# Recognizing a mixed surface on a transcriptional repressor

This site on a transcriptional repressor posed a problem of mixed chemistry: nonpolar side chains lay among hydroxyl groups, exposed backbone and charges of both signs. A 74-residue minibinder had to accommodate them using its first and third helices. All structures and binding effects described here were computed, not measured.

Target: MDEKLYLKKLALREIKPTAIRLLILKTMMQHKEAFSLLDLENDLDTVDKSTIYRTITLFLTHHLIHAIDDGSGSLKYAVCSNDCNCEVDDLHTHFYCEKCHRTFCLKSIHIPMVTLPQGFTVNSVNYVLKGLCADCAGRHSLK

Starting binder: SPYTAAELAQAQVQAEFLLENDPRLSEAARRFLARFLEAARRGREISSEEIREVQRLAARHEREALEEEEEEQN

A model of the two together, with the target as the first chain:
Amino acid sequence: MDEKLYLKKLALREIKPTAIRLLILKTMMQHKEAFSLLDLENDLDTVDKSTIYRTITLFLTHHLIHAIDDGSGSLKYAVCSNDCNCEVDDLHTHFYCEKCHRTFCLKSIHIPMVTLPQGFTVNSVNYVLKGLCADCAGRHSLK
Amino acid sequence: SPYTAAELAQAQVQAEFLLENDPRLSEAARRFLARFLEAARRGREISSEEIREVQRLAARHEREALEEEEEEQN
């Protein structure tokens, strides 16, 4: 149904399309929150673990997905937007819920801009807030 | 059941892609994939062997892509 969308995303990132790569990308995009390797293994009954891992590596290298170290002990991933250039201005905030262990991509919340000393360069930023999400906080407020 | 609804849906995604995008498919493979998709669309019985054949064709296509990418880096 949405094959043209997935083909376009792969092409924009210079990834040769295959049936397996398209299936994996479709599965990734079905996640509303960041997902782990285990999440994909559970979703993808027809693709072996080594192929899933190799494809994650390919997608990371080509900036189709990005990695999130939320402190849970394993990496999570999320699909980058089409117009993301992997620059600091394009980065958004992630939130790790310490109770349900979900990692939310808060795409409308930009990270703070910082000025570095002369001669310093930035390769990556990992900006993660930790706490309880609305579902796990129980009550939204005391009111 | 010999397969889940998710396994069937994943095989359908792969079969549709292969028909449109794999120039190396034999005519027998093309006819098989077309029949598979028609059967799935109409809700007719599909065997585990048919799903495995779609998976085999998708895996071959992935191996060919990996080989081509390795050659391009050399």

Each design carried binder mutations made on the reference, the best design up to that point.

## The surface around target Thr18 and Ala19

When glutamine 14 to tyrosine and alanine 65 to methionine were introduced, the prediction was tighter binding. Tyr14 kept glutamine's contacts with target Ala19 and Leu23 and added Ile20, while Met65 lay against target Thr18, which alanine had only grazed. Either gain in packing could have helped, and the pair became the reference.

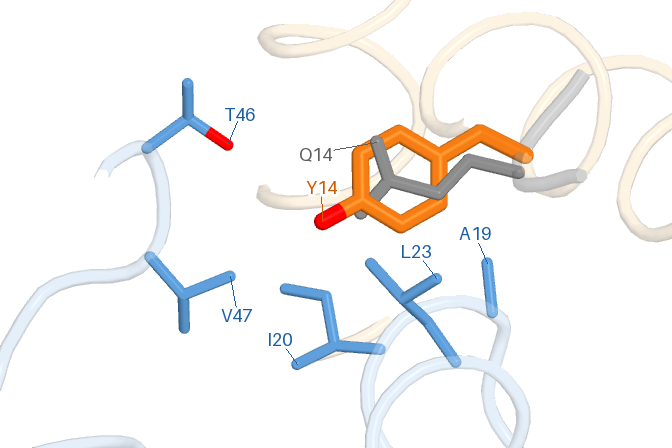
Glutamine 14 to tyrosine near target Ala19, Ile20 and Leu23, with the old side chain gray, the new one orange and target residues blue. Throughout, dashed lines are the polar contacts of just the one model drawn; the description keeps to bonds found in a majority of the models.

Once glutamate 62 to tyrosine and glutamate 69 to asparagine were introduced, the binder was predicted to be much weaker. Both glutamates had formed salt bridges with target Arg21, and Glu62 had also hydrogen-bonded to target Thr18. The variant could not be placed reliably, perhaps because both charges were gone.

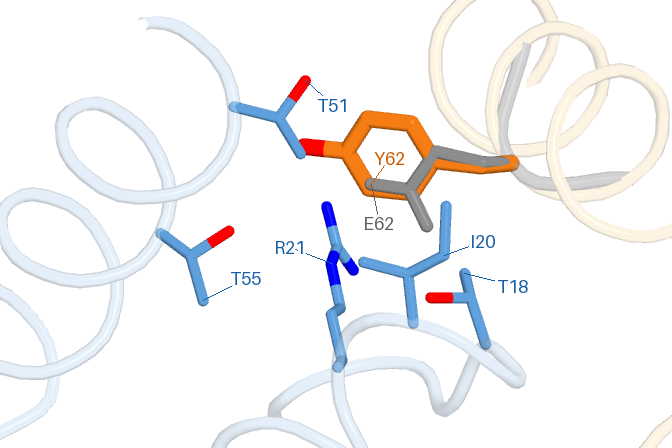
Glutamate 62 to tyrosine, overlaid on the earlier pose, near target Thr18, Ile20 and Arg21.

With histidine 61 to phenylalanine in place, the modelled binder plausibly bound far worse. Histidine had rested on target Thr18. No dependable arrangement emerged, but a larger ring without polar atoms may have suited that spot poorly.

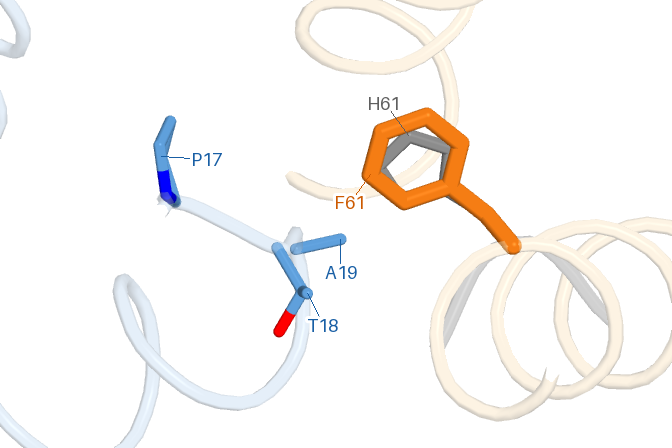
Histidine 61 to phenylalanine beside target Pro17, Thr18 and Ala19.

The computed effect of phenylalanine 17 to tyrosine with glutamate 69 to aspartate was detrimental. Tyr17 hydrogen-bonded to the backbone of target Pro17 but lost phenylalanine's contact with target Leu7. The shorter Asp69 paired with target Lys16 instead of Arg21. Either exchange could have been costly.

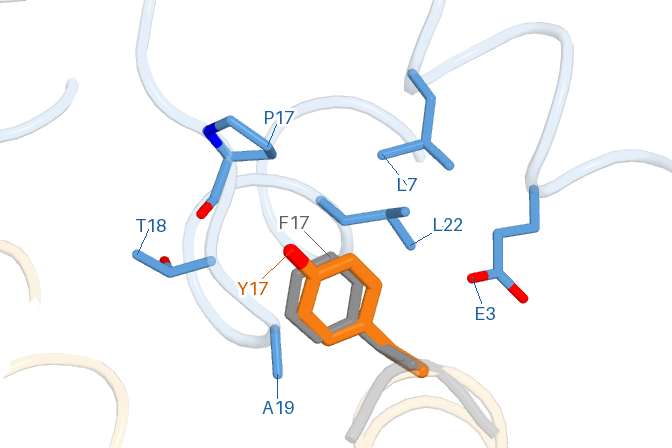
Phenylalanine 17 to tyrosine among target Leu7, Pro17, Thr18, Ala19 and Leu22.

In this model, asparagine 21 to tryptophan with glutamate 62 to alanine appeared to leave the binder far worse at binding. Binder Asn21 had only skirted target Glu3 and Leu7, whereas alanine could supply neither of Glu62's polar bonds. With the placement uncertain, tryptophan's bulk also remained a possible cause.

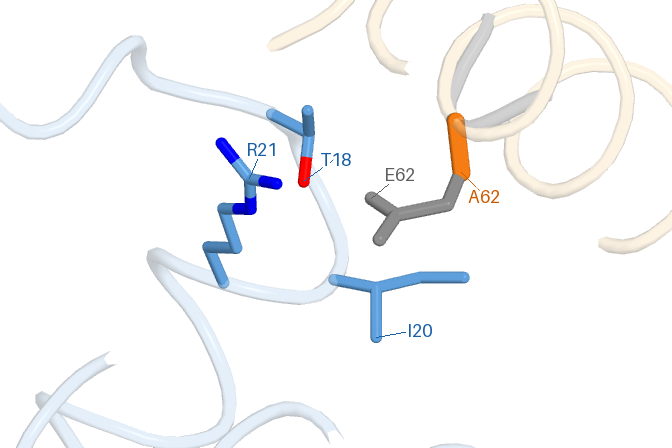
Glutamate 62 to alanine, overlaid on the earlier pose, near target Thr18, Ile20 and Arg21.

## Target Arg21 and the Asp43–Thr46 stretch

When glutamate 69 to lysine was introduced, much looser binding was predicted. The mutation put a positive charge where an acid had paired with target Arg21. No reliable complex emerged, but this single change suggested that the charge at position 69 mattered.

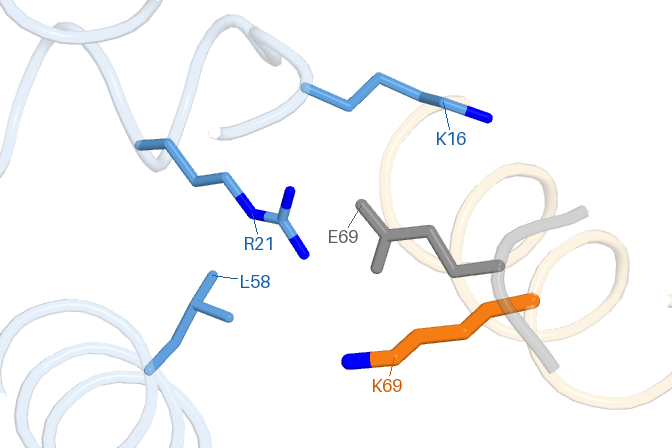
Glutamate 69 to lysine near target Lys16 and Arg21.

Once leucine 66 to valine and glutamate 69 to arginine were introduced, the binder was expected to be far weaker, and its position was unresolved. Leu66 had only brushed target Arg21. The repeated charge reversal was the likelier cause, although valine is also a poorer helix former.

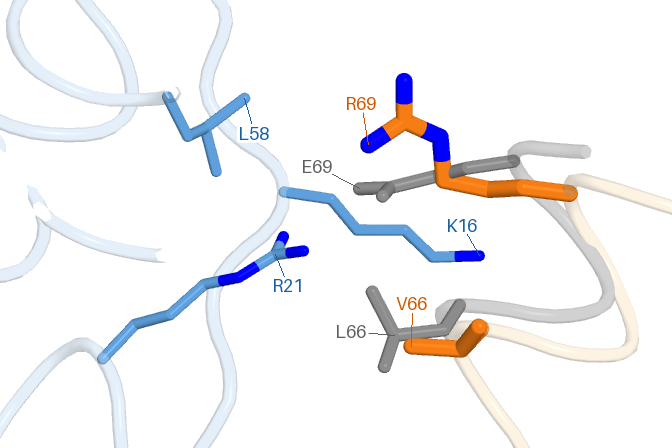
Glutamate 69 to arginine and leucine 66 to valine near target Lys16, Arg21 and Leu58.

With glutamine 10 to arginine and glutamate 68 to aspartate in place, the modelled binder plausibly bound much worse. Gln10 had touched target Leu23 and hydrogen-bonded to Thr46 and the Asp43 backbone, while Glu68 had scarcely reached target Lys16. Disrupting glutamine's bonds seemed the greater risk, though no trustworthy structure confirmed this.

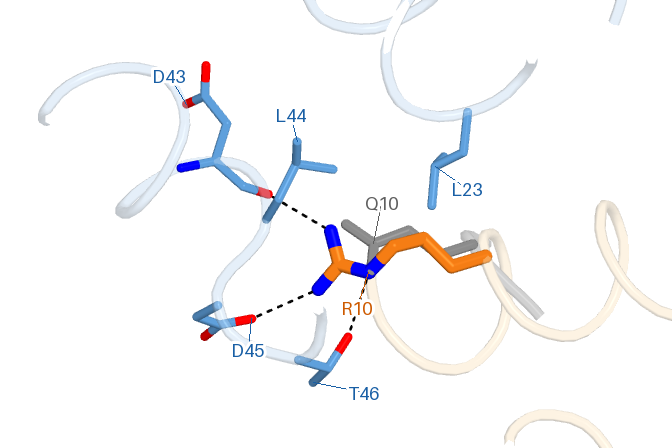
Glutamine 10 to arginine beside target Leu23, Asp43, Asp45 and Thr46.

The predicted effect of histidine 61 to arginine with glutamate 69 to arginine was strongly detrimental. Long cations replaced the residues that had met target Thr18 and Arg21. The binder again lacked a credible placement, and the reversal at 69 may have been enough to explain it.

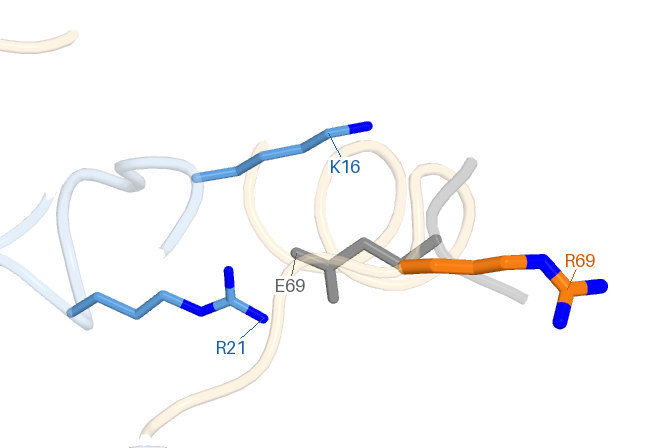
Glutamate 69 to arginine, overlaid on the earlier pose, near target Lys16 and Arg21.

## Target Glu3 and Ile20

In this model, glutamate 16 to arginine appeared to leave the binder better at binding. Glutamate had hardly touched target Met1 and Glu3. Arginine packed against Glu3 and formed a salt bridge with it, and binder Glu20 no longer sat close to that acid. Charge complementarity probably explained the gain, and this design became the reference.

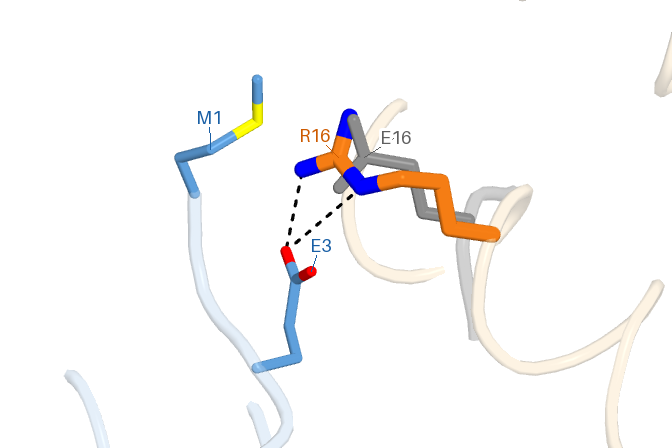
Glutamate 16 to arginine near target Met1 and Glu3.

When alanine 59 to leucine and glutamate 62 to serine were introduced, the prediction was far looser binding. Leu59 reached target Ile20 and Val47, and Ser62 preserved glutamate's contacts with target Thr18 and Ile20. These local contacts did not explain the decline, although an acid near target Arg21 was gone and binder Gln10 left target Leu23.

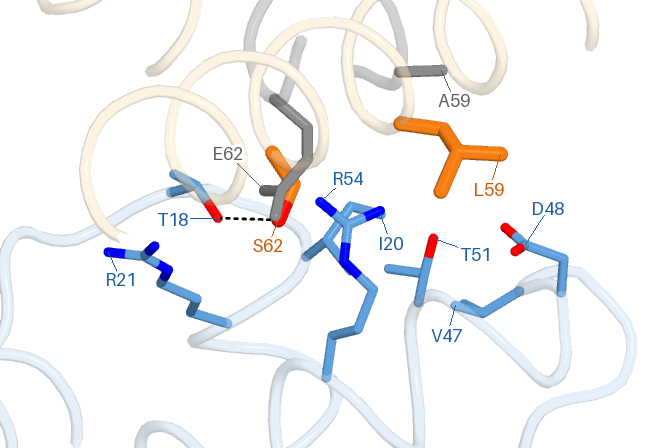
Glutamate 62 to serine and alanine 59 to leucine near target Thr18, Ile20, Arg21 and Val47.

Once valine 13 to tryptophan was introduced, the binder was predicted to be much weaker. Valine had made only glancing contacts, whereas tryptophan hydrogen-bonded to target Glu3 and packed against Ala19 and Leu22. However, the binder shifted, separating its Glu7 and Gln10 from target Thr46 and Leu23, respectively. The large ring apparently gained contacts at the expense of overall fit.

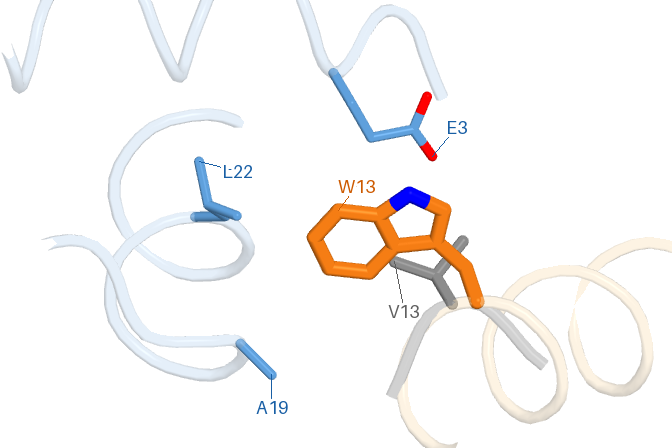
Valine 13 to tryptophan, with the old binder overlaid on the new pose, near target Glu3, Ala19 and Leu22.

With alanine 58 to glutamate and leucine 66 to methionine in place, the modelled binder plausibly bound worse. Glu58 hydrogen-bonded to the backbone of target Ala19 and Ile20, which alanine had just grazed. Met66 kept leucine's contact with target Arg54 and added Leu58. Losses on helix 1 may have outweighed these gains, since binder Tyr14 left target Leu23 and binder Phe17 left target Leu7.

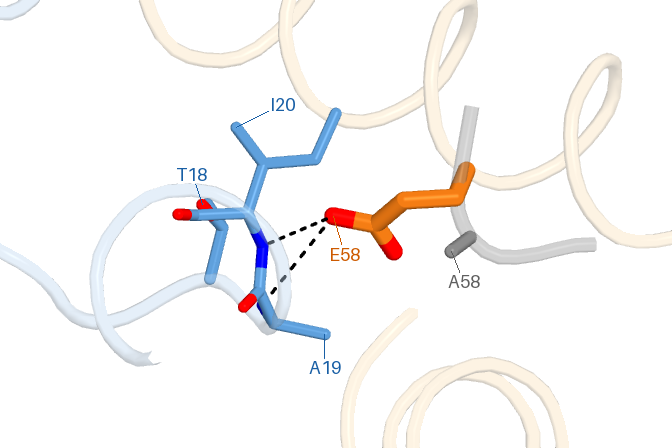
Alanine 58 to glutamate beside target Thr18, Ala19 and Ile20.

## Target Thr18 and the flanking helices

The computed effect of histidine 61 to tyrosine was severely detrimental, and the binder could not be positioned with certainty. Unlike phenylalanine, tyrosine offered a hydroxyl group, so the shared outcome pointed to ring size as a difficulty beside target Thr18.

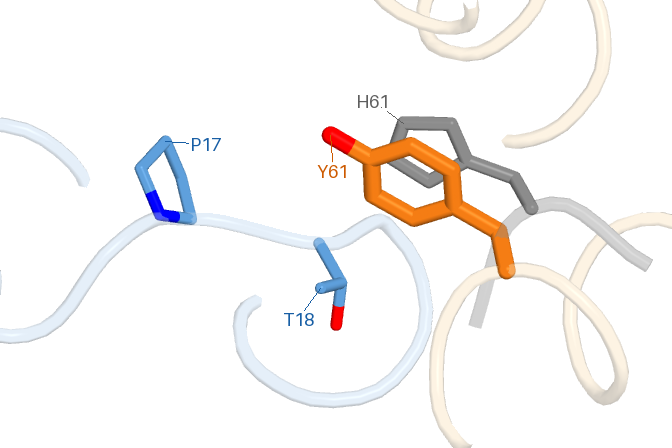
Histidine 61 to tyrosine beside target Pro17 and Thr18.

In this model, valine 13 to isoleucine appeared to leave the binder about as good at binding as the reference, which was retained. Isoleucine turned a marginal contact with target Lys26 into steady packing, and binder Glu62 regained its salt bridge with target Arg21. The position seemed to tolerate one extra carbon without benefiting.

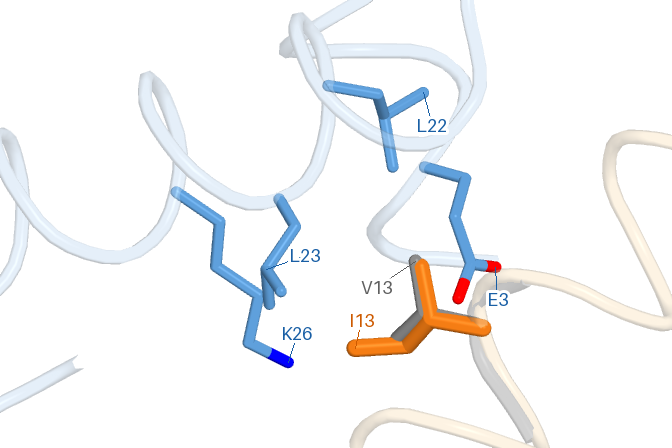
Valine 13 to isoleucine near target Glu3, Leu22, Leu23 and Lys26.

When leucine 18 to isoleucine and histidine 61 to asparagine were introduced, tighter binding was predicted. Ile18 met target Ala19, where leucine had lacked a steady contact. The compact Asn61 kept histidine's packing on target Thr18 and added a hydrogen bond to the Ala19 backbone, while binder Glu62 paired with target Arg21. Both mutations were carried forward, their contributions unseparated.

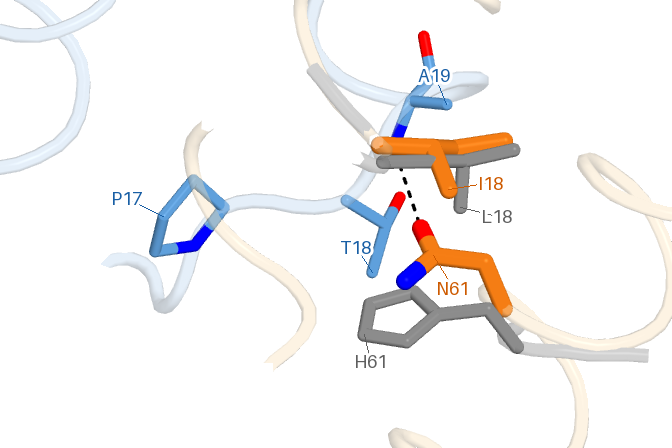
Histidine 61 to asparagine and leucine 18 to isoleucine beside target Pro17, Thr18 and Ala19.

Once leucine 66 to phenylalanine was introduced, the binder was expected to be far weaker. Both side chains lay against target Arg54, so the ring found no new partner. Binder Gln10 lost its bond to the target Asp43 backbone and binder Val13 left target Leu22, suggesting a disturbance across the interface.

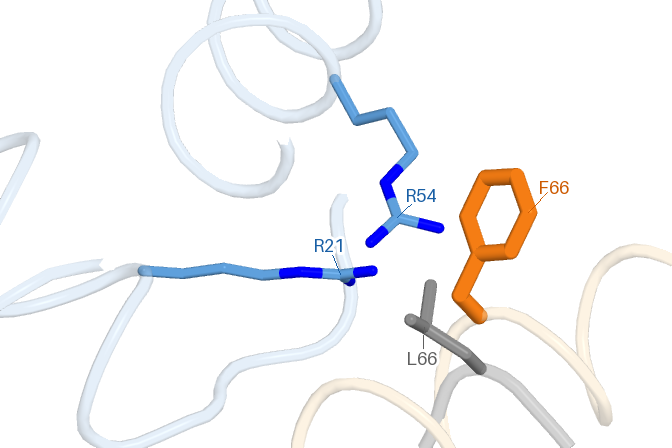
Leucine 66 to phenylalanine near target Arg21 and Arg54.

## What the site asked of a binder

The best design combined Tyr14, Arg16, Ile18, Asn61 and Met65. It had a confidently modelled interface and was predicted to bind far better than the starting binder.

Final binder: SPYTAAELAQAQVYARFILENDPRLSEAARRFLARFLEAARRGREISSEEIREVQRLAARNEREMLEEEEEEQN

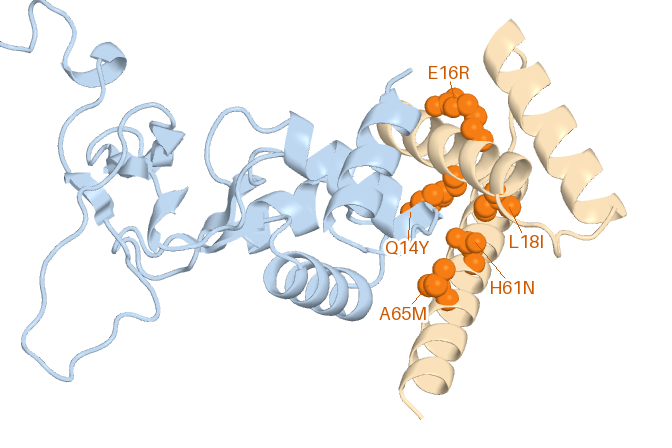
The final complex, with the target pale blue, the binder pale orange and side chains that differ from the start as orange spheres.

On helix 1, the predictions favored Tyr14, Phe17 and Ile18 covering the nonpolar patch around target Ala19, with a modest aliphatic residue at 13. They also favored Arg16 opposite target Glu3 and retaining Gln10 for its bond to the target Asp43 backbone.

On helix 3, they favored compact, polar Asn61 and flexible Met65 beside target Thr18, Leu66 against target Arg54, and glutamates at 62 and 69 facing target Arg21. Several of these preferences, including that for Glu62, rested only on paired mutations.

The predictions argued against a positive charge at 69, tryptophan at 13, phenylalanine or tyrosine at 61, and phenylalanine at 66. New contacts were often a poor bargain when established ones were lost elsewhere.